# Substitutions in a minibinder against a bacterial cupin

The binder covers a surface of a bacterial cupin made of loops and neighboring strands. One loop offers a nonpolar run of leucine, proline and alanine residues, with backbone groups available for hydrogen bonds. A stretch near the target's C-terminus mixes nonpolar and acidic side chains.

Target sequence: MRGEDEIEWLPAALHRQLVQKELLSPAEAGELNLQLWKILRERTEPGGAILPHTHDTAEIIHFTRGEVRALLGGERTDCGPGDTLIVPAGAIHGVSNTAAGPSEQISFFIPEKGKENFGHTELEPDIEI

Starting binder, 63 residues: DYRREKKEILKEYREAKENGGLGTKEDLRDFIYENLPEYADVDLDSMTLDELKNLADNQFFPS

Modelled complex:
Amino acid sequence: MRGEDEIEWLPAALHRQLVQKELLSPAEAGELNLQLWKILRERTEPGGAILPHTHDTAEIIHFTRGEVRALLGGERTDCGPGDTLIVPAGAIHGVSNTAAGPSEQISFFIPEKGKENFGHTELEPDIEI
Amino acid sequence: DYRREKKEILKEYREAKENGGLGTKEDLRDFIYENLPEYADVDLDSMTLDELKNLADNQFFPS
């Protein structure tokens, strides 16, 4: 068991005003022989964003705090605590915190069955969040 | 623009890794501090090389 204070908040520097905690690291997932990249708890400050991007794993995003607008495949949807967004591998996605308070989410990054090399990410700077 | 700057940093990281660079703790630390101002107040010197590689590869610079 690891307490909340045992995991550091670190900048997610490819995004805007975002910090993250690694709840399960890629190394730990590998040690457990899991078909899993990582599990993150992410916090976005007001005006911050997970900028539009892709990665070669699926991502399941469960929102836990605050109100955000999520981008997925060209569609924008309001999300709040308890909502779940399913991002297929390769889908363009992002999350914008346009509210006055911070937002949080837990994200699970899951590669396709049998895929051994994963984690490739591309930023999409031509797409507005 | 900020978004285009981050994409160029990601490209630079990948190119350096492909050419055998950023293999020492000092080079990787310096790359992060020089290119990611969000890390200015994070103590990277307390991390091991493996921790720095994991940070770079899995949180913001996947290879």

All structures here are models of the binder with its target, and all outcomes are computed from them rather than measured.

Initially, the binder's first helix spans target residues A13 to H15 and the stretch from T121 to E128. A binder loop carrying L36, E38, Y39 and V42 covers the area around target P11, while the third helix and tail reach target Q20, P26 and T121. Each candidate is made from, and compared with, the best design so far, called the template.

## Candidate 1: K7P, L10F, R14W, N58Y

With K7P, L10F, R14W and N58Y, predicted binding is greatly reduced. In the template, binder K7 and R14 form salt bridges with target E122, which neither replacement can do. Proline may also disrupt the first helix, but the candidate cannot be placed reliably, so the cause is uncertain.

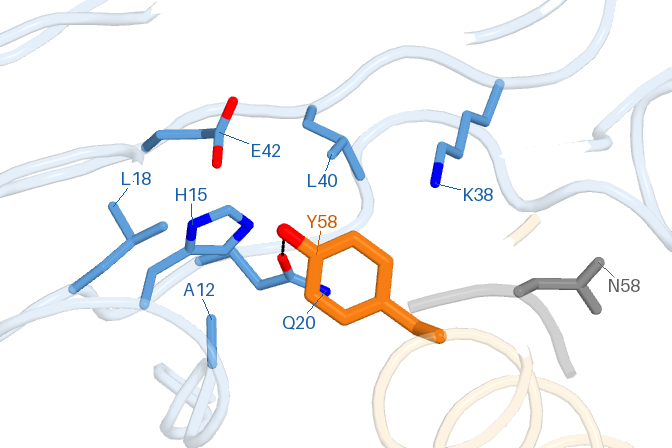
Binder N58Y, with the old side chain in gray, the new one in orange, and target residues including Q20 and K38 in blue. Each close-up shows one of several predicted models, with close polar atoms joined by dashes; the text follows the consensus of the predictions, so the two can differ.

## Candidate 2: K6A, R14Q

The K6A and R14Q candidate is expected to be a weaker binder. Binder A6 still touches target L14 but loses lysine's hydrogen bond to the target A13 backbone. Binder Q14 keeps the bond to the target T121 backbone but gives up the E122 salt bridge. Either loss could contribute.

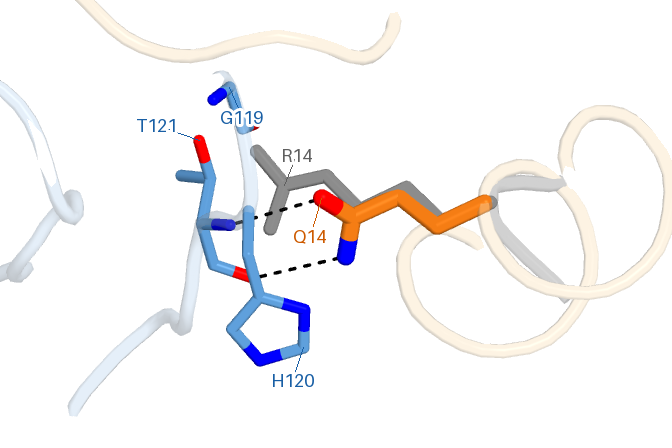
R14Q near target G119, H120 and T121, with the old binder overlaid on the new pose.

## Candidate 3: K7R, L10V, L36E, Y39W

Together, K7R, L10V, L36E and Y39W are strongly disfavored by the calculation. Binder L36 and Y39 originally lie against target A13, and a charge or a larger ring may fit poorly on that nonpolar patch. No dependable complex emerges to check this idea.

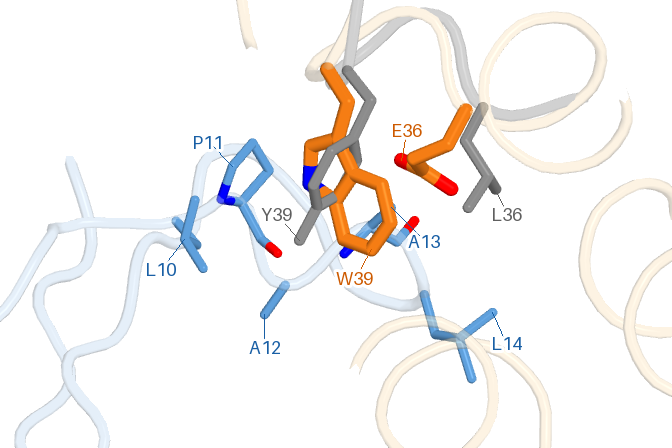
Y39W and L36E beside target L10 to L14, with the candidate overlaid on the template's pose.

## Candidate 4: K7V, R14L, V42Y, Q59T

Combining K7V, R14L, V42Y and Q59T gives a much poorer predicted binder. Valine and leucine remove the positive charges facing target E122, tyrosine adds bulk by target P11, and threonine shortens the side chain that reached target Q20. The new arrangement is too uncertain to separate these effects.

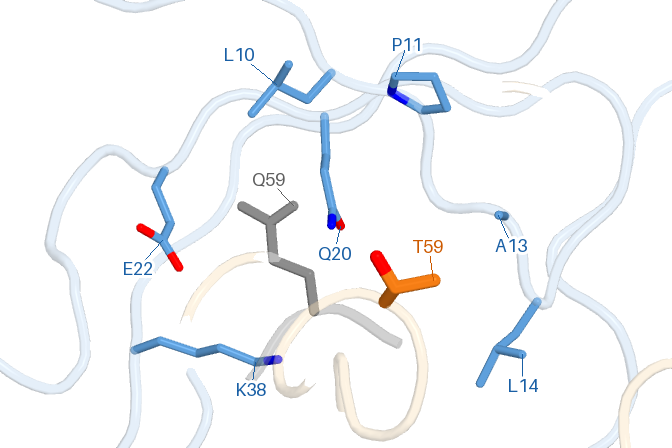
Q59T near target Q20 and E22, with the candidate overlaid on the template's pose.

## Candidate 5: Q59I, P62I

Predicted binding is improved by Q59I and P62I. Where binder P62 rested on target T121, I62 nestles among target L14, H15, H53, T121 and L123, and its backbone hydrogen-bonds to T121. Binder I59 loses glutamine's bond to target Q20 and only grazes the surface. Elsewhere, binder L10 gains contact with target L14, and binder L55 with target L10. Broader nonpolar burial plausibly explains the gain, though neither substitution is tested alone. This candidate becomes the template.

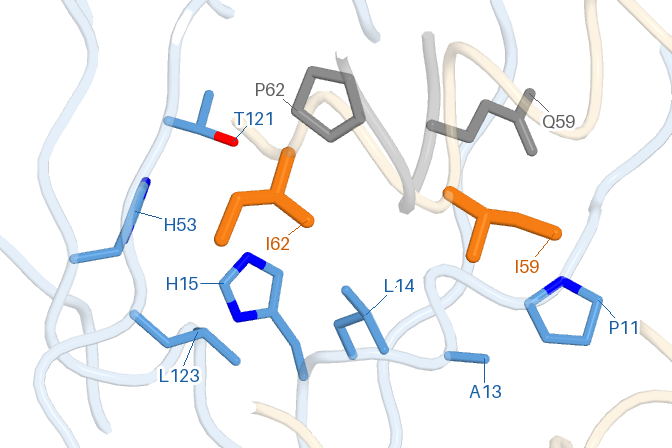
P62I and Q59I near target L14, H53 and T121, with the old binder overlaid on the new pose.

## Candidate 6: L10I, R14K, N54H, F60N

The set L10I, R14K, N54H and F60N is expected to make a far weaker binder. In the template, binder L10 and F60 both lean on target L14, and binder N54 hydrogen-bonds to target E22. Disturbing either site could be costly, but the model gives no trustworthy new contacts.

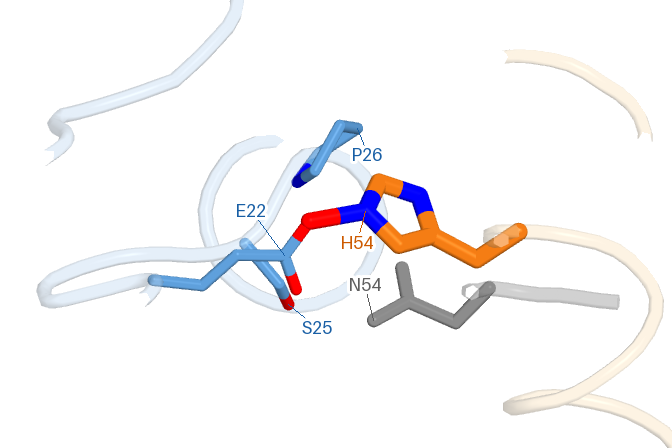
N54H beside target E22, S25 and P26.

## Candidate 7: Y39K

Y39K alone sharply reduces predicted binding. The binder's tyrosine covers target P11 and A13 and hydrogen-bonds to the P11 backbone. With lysine, the binder finds no convincing placement, suggesting that a flexible, charged chain cannot stand in for the ring and its hydroxyl.

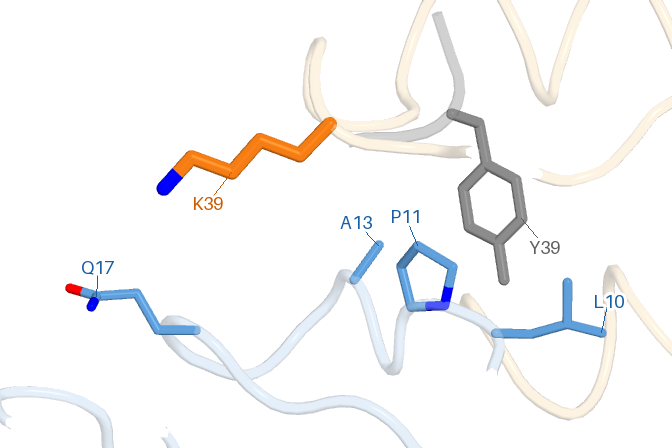
Y39K near target P11 and A13, with the candidate overlaid on the template's pose.

## Candidate 8: Y2R, R14L, V42L, F60N

The calculation heavily disfavors Y2R, R14L, V42L and F60N together. The binder loses the Y2 ring that lay against target R16 and L51, the charge facing target E122, and the F60 ring by target L14. Its position is unresolved, and no single substitution can be blamed.

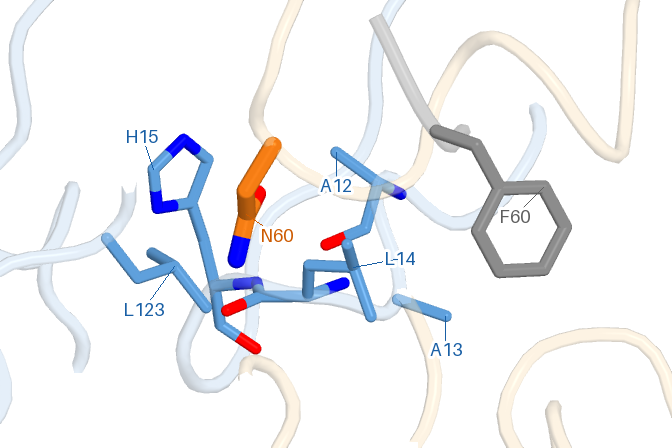
F60N near target A13, L14 and H15, with the candidate overlaid on the template's pose.

## Candidate 9: L36M, Y39M

L36M with Y39M yields a poorer predicted binder. Both methionines preserve nonpolar contact, and binder M36 even extends to target L14. However, binder M39 lacks tyrosine's hydrogen bond to the target P11 backbone, and binder N54 and N58 lose their bonds to target E22. The added packing apparently does not compensate.

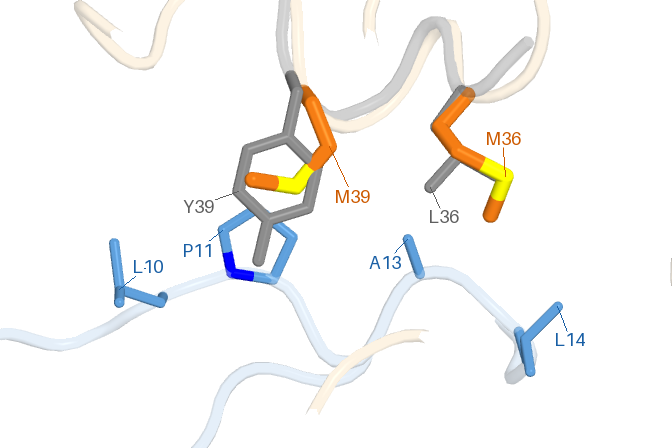
Y39M and L36M against target L10, P11, A13 and L14.

## Candidate 10: R14K

R14K by itself is favored by the calculation. Like arginine, the lysine hydrogen-bonds to the target T121 backbone and forms a salt bridge with target E122. Binder F61 also gains contact with target G119, but such similar contacts do not clearly explain the improvement. K14 is carried into the template. The same substitution appears in candidate 6, which shows how a group can hide a useful member.

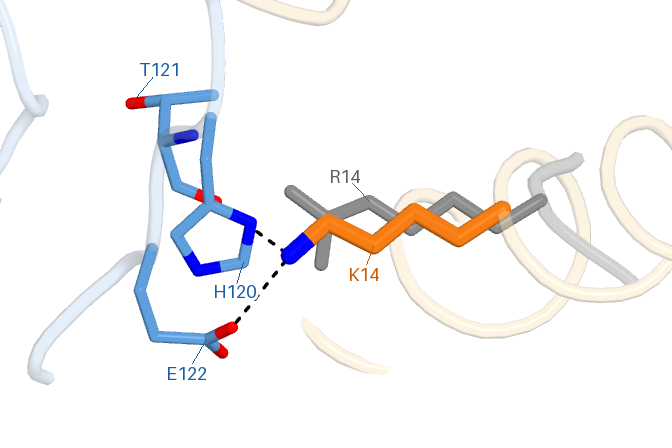
R14K beside target H120, T121 and E122.

## Candidate 11: N54F

With N54F, the design is expected to be a much weaker binder. Binder N54 donates a hydrogen bond to target E22, whereas phenylalanine would put a bulky nonpolar ring beside that carboxylate. This mismatch is an inference, since the new complex is not reliably modeled.

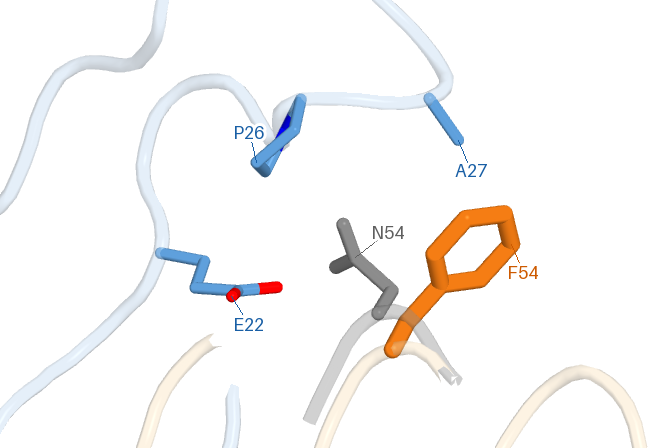
N54F beside target E22, P26 and A27.

## Candidate 12: E38R, F61I

Predicted binding falls steeply with E38R and F61I. In the template, binder E38 rests against target P11 and A13, while binder F61 meets target W37, G119 and T121. The charge reversal or the lost ring could be responsible, and there is no credible pose to help decide.

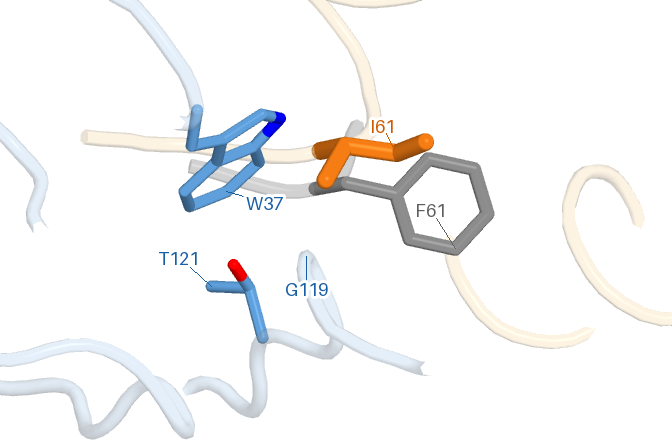
F61I among target W37, G119 and T121.

## Candidate 13: K6A, Y39K

Pairing K6A with Y39K produces a far poorer predicted binder. The hydrogen bonds from these positions to the backbone of target A13 and P11 disappear. Binder K39 only skims the loop, and its neighbor E38 loses contact too. New nonpolar contacts along the first helix evidently cannot offset this. The result agrees with that of Y39K alone.

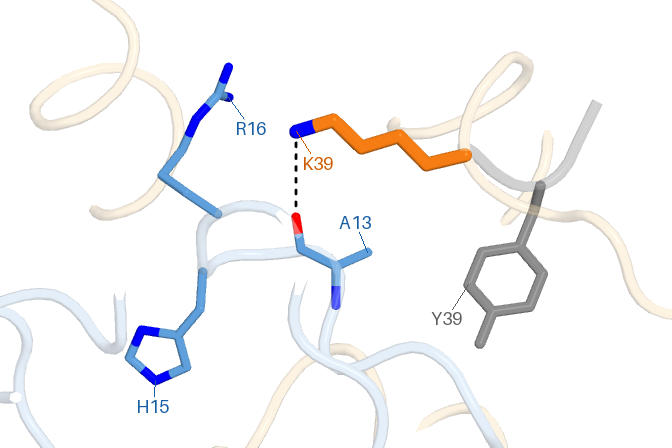
Y39K near target A13, H15 and R16, with the old binder overlaid on the new pose.

## Candidate 14: R3A, K7E, V42I, F60A

The candidate carrying R3A, K7E, V42I and F60A is expected to be a stronger binder. Binder A3 settles against target P125, where arginine had no persistent contact in the template. The larger I42 turns a glancing approach to target L10 and P11 into packing. Binder A60 trades ring contact with target L14 for a hydrogen bond between its backbone and that of target A13.

Binder E7 still lies along target L123 and P125, but loses the E122 salt bridge and the bond to the L123 backbone. A closer nonpolar fit may outweigh these losses, although individual contributions are unknown. All four substitutions enter the template.

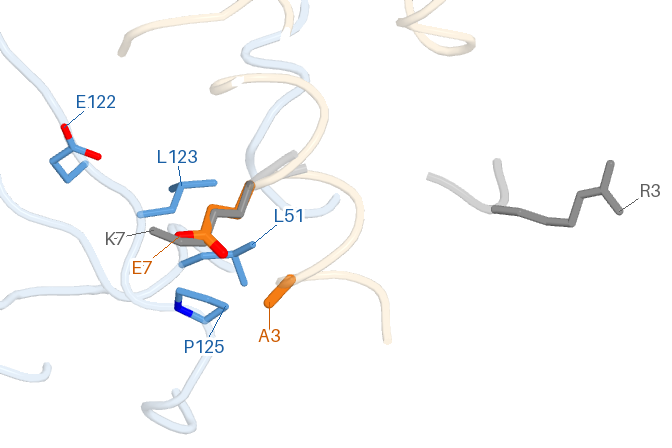
K7E and R3A near target E122, L123 and P125, with the old binder overlaid on the new pose.

## Candidate 15: K6H

K6H is strongly disfavored by the calculation. Histidine retains the hydrogen bond to the target A13 backbone and adds one to that of L14, while losing lysine's packing against A13. These modest changes do not account for so large a drop.

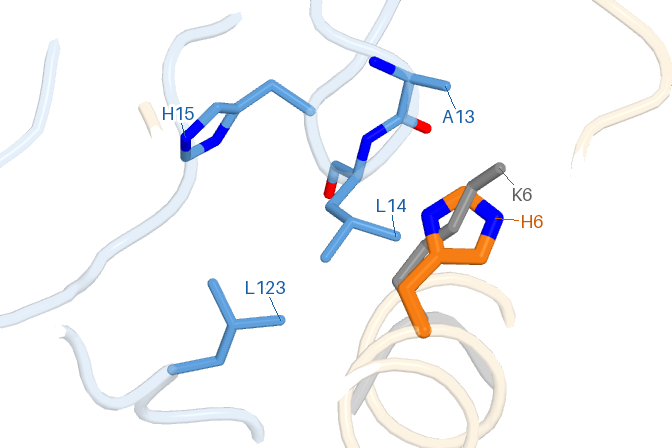
K6H beside target A13, L14, H15 and L123.

## Candidate 16: L55I

Predicted binding is essentially unchanged by L55I. Either isomer touches target L10, suggesting that this nonpolar contact tolerates a shift in branching. The template keeps L55.

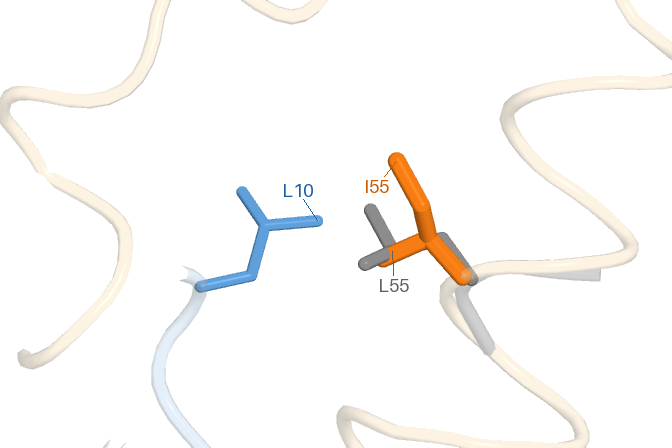
Binder L55I against target L10.

## Candidate 17: E38W

E38W makes a much poorer predicted binder. The binder's glutamate lies against target P11 and A13, but tryptophan finds no lasting contact. Binder Y39 also parts from target A13, and binder I59 from target E22. The large ring may unsettle the loop's fit.

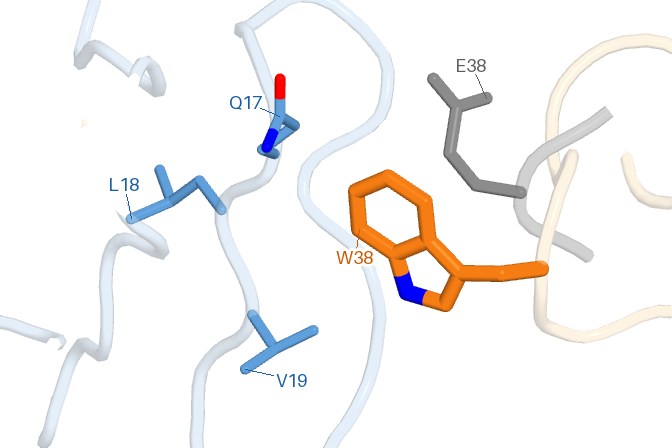
E38W near target Q17, L18 and V19, with the old binder overlaid on the new pose.

## Candidate 18: R4N, L10V

With R4N and L10V, predicted binding is greatly reduced. Binder N4 loses arginine's salt bridge to target D126 and only brushes P125. Binder V10 still reaches target L14, but binder E7 loses contact with target L123. The missing salt bridge is a plausible cause, though the smaller valine may contribute.

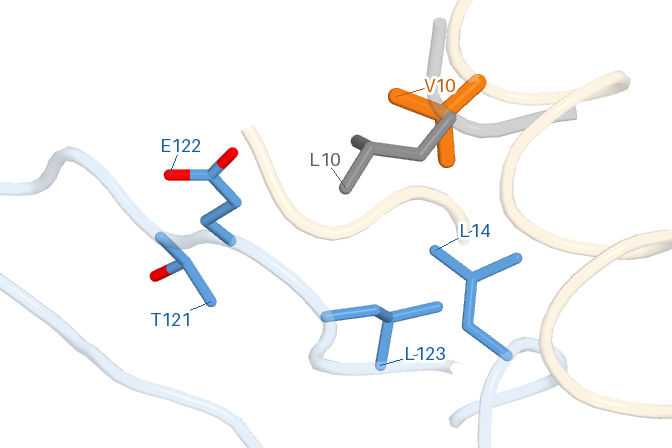
Binder L10V near target L14, T121, E122 and L123.

## The resulting design

Candidate 14 is the best overall and is expected to be a far stronger binder than the starting design. It carries R3A, K7E, R14K, V42I, Q59I, F60A and P62I.

Final sequence: DYAREKEEILKEYKEAKENGGLGTKEDLRDFIYENLPEYADIDLDSMTLDELKNLADNIAFIS

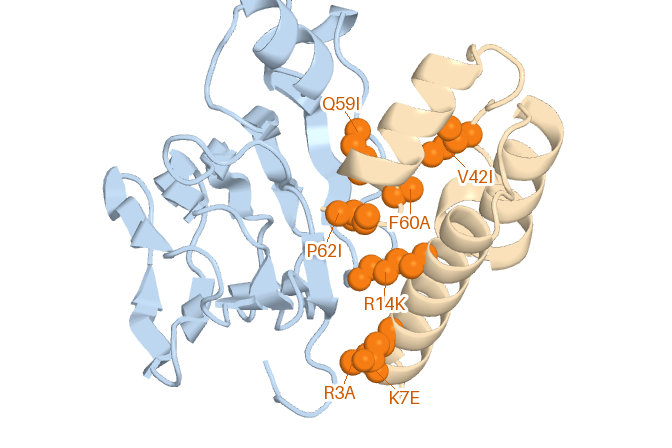
The final complex, with the target in pale blue, the binder in pale orange, and side chains that differ from the start as orange spheres.

## What this target wants from a binder

Along the target loop from L10 to H15, the predictions favor nonpolar cover combined with hydrogen bonds to the backbone. Binder Y2, K6 and Y39 each supply both, and single substitutions support keeping lysine at 6 and tyrosine at 39. Binder L10, L36, I42, L55, I59 and F61 add nonpolar contact.

Along target T121 to D126, the favored design places positive charges at binder positions 4 and 14, facing D126 and E122, with lysine preferred to arginine at 14. Elsewhere it keeps a hydrogen-bond donor at binder position 54 for target E22, and sets the nonpolar I62 against target W37 and T121. Positive charge at binder positions 3 and 7 and a ring at 60 appear dispensable, at least in the combination tested.

The predictions argue against histidine at binder position 6, tryptophan at 38, lysine at 39 and phenylalanine at 54. Every candidate that removes the charge at 4 or 14 is also disfavored, though always alongside other substitutions.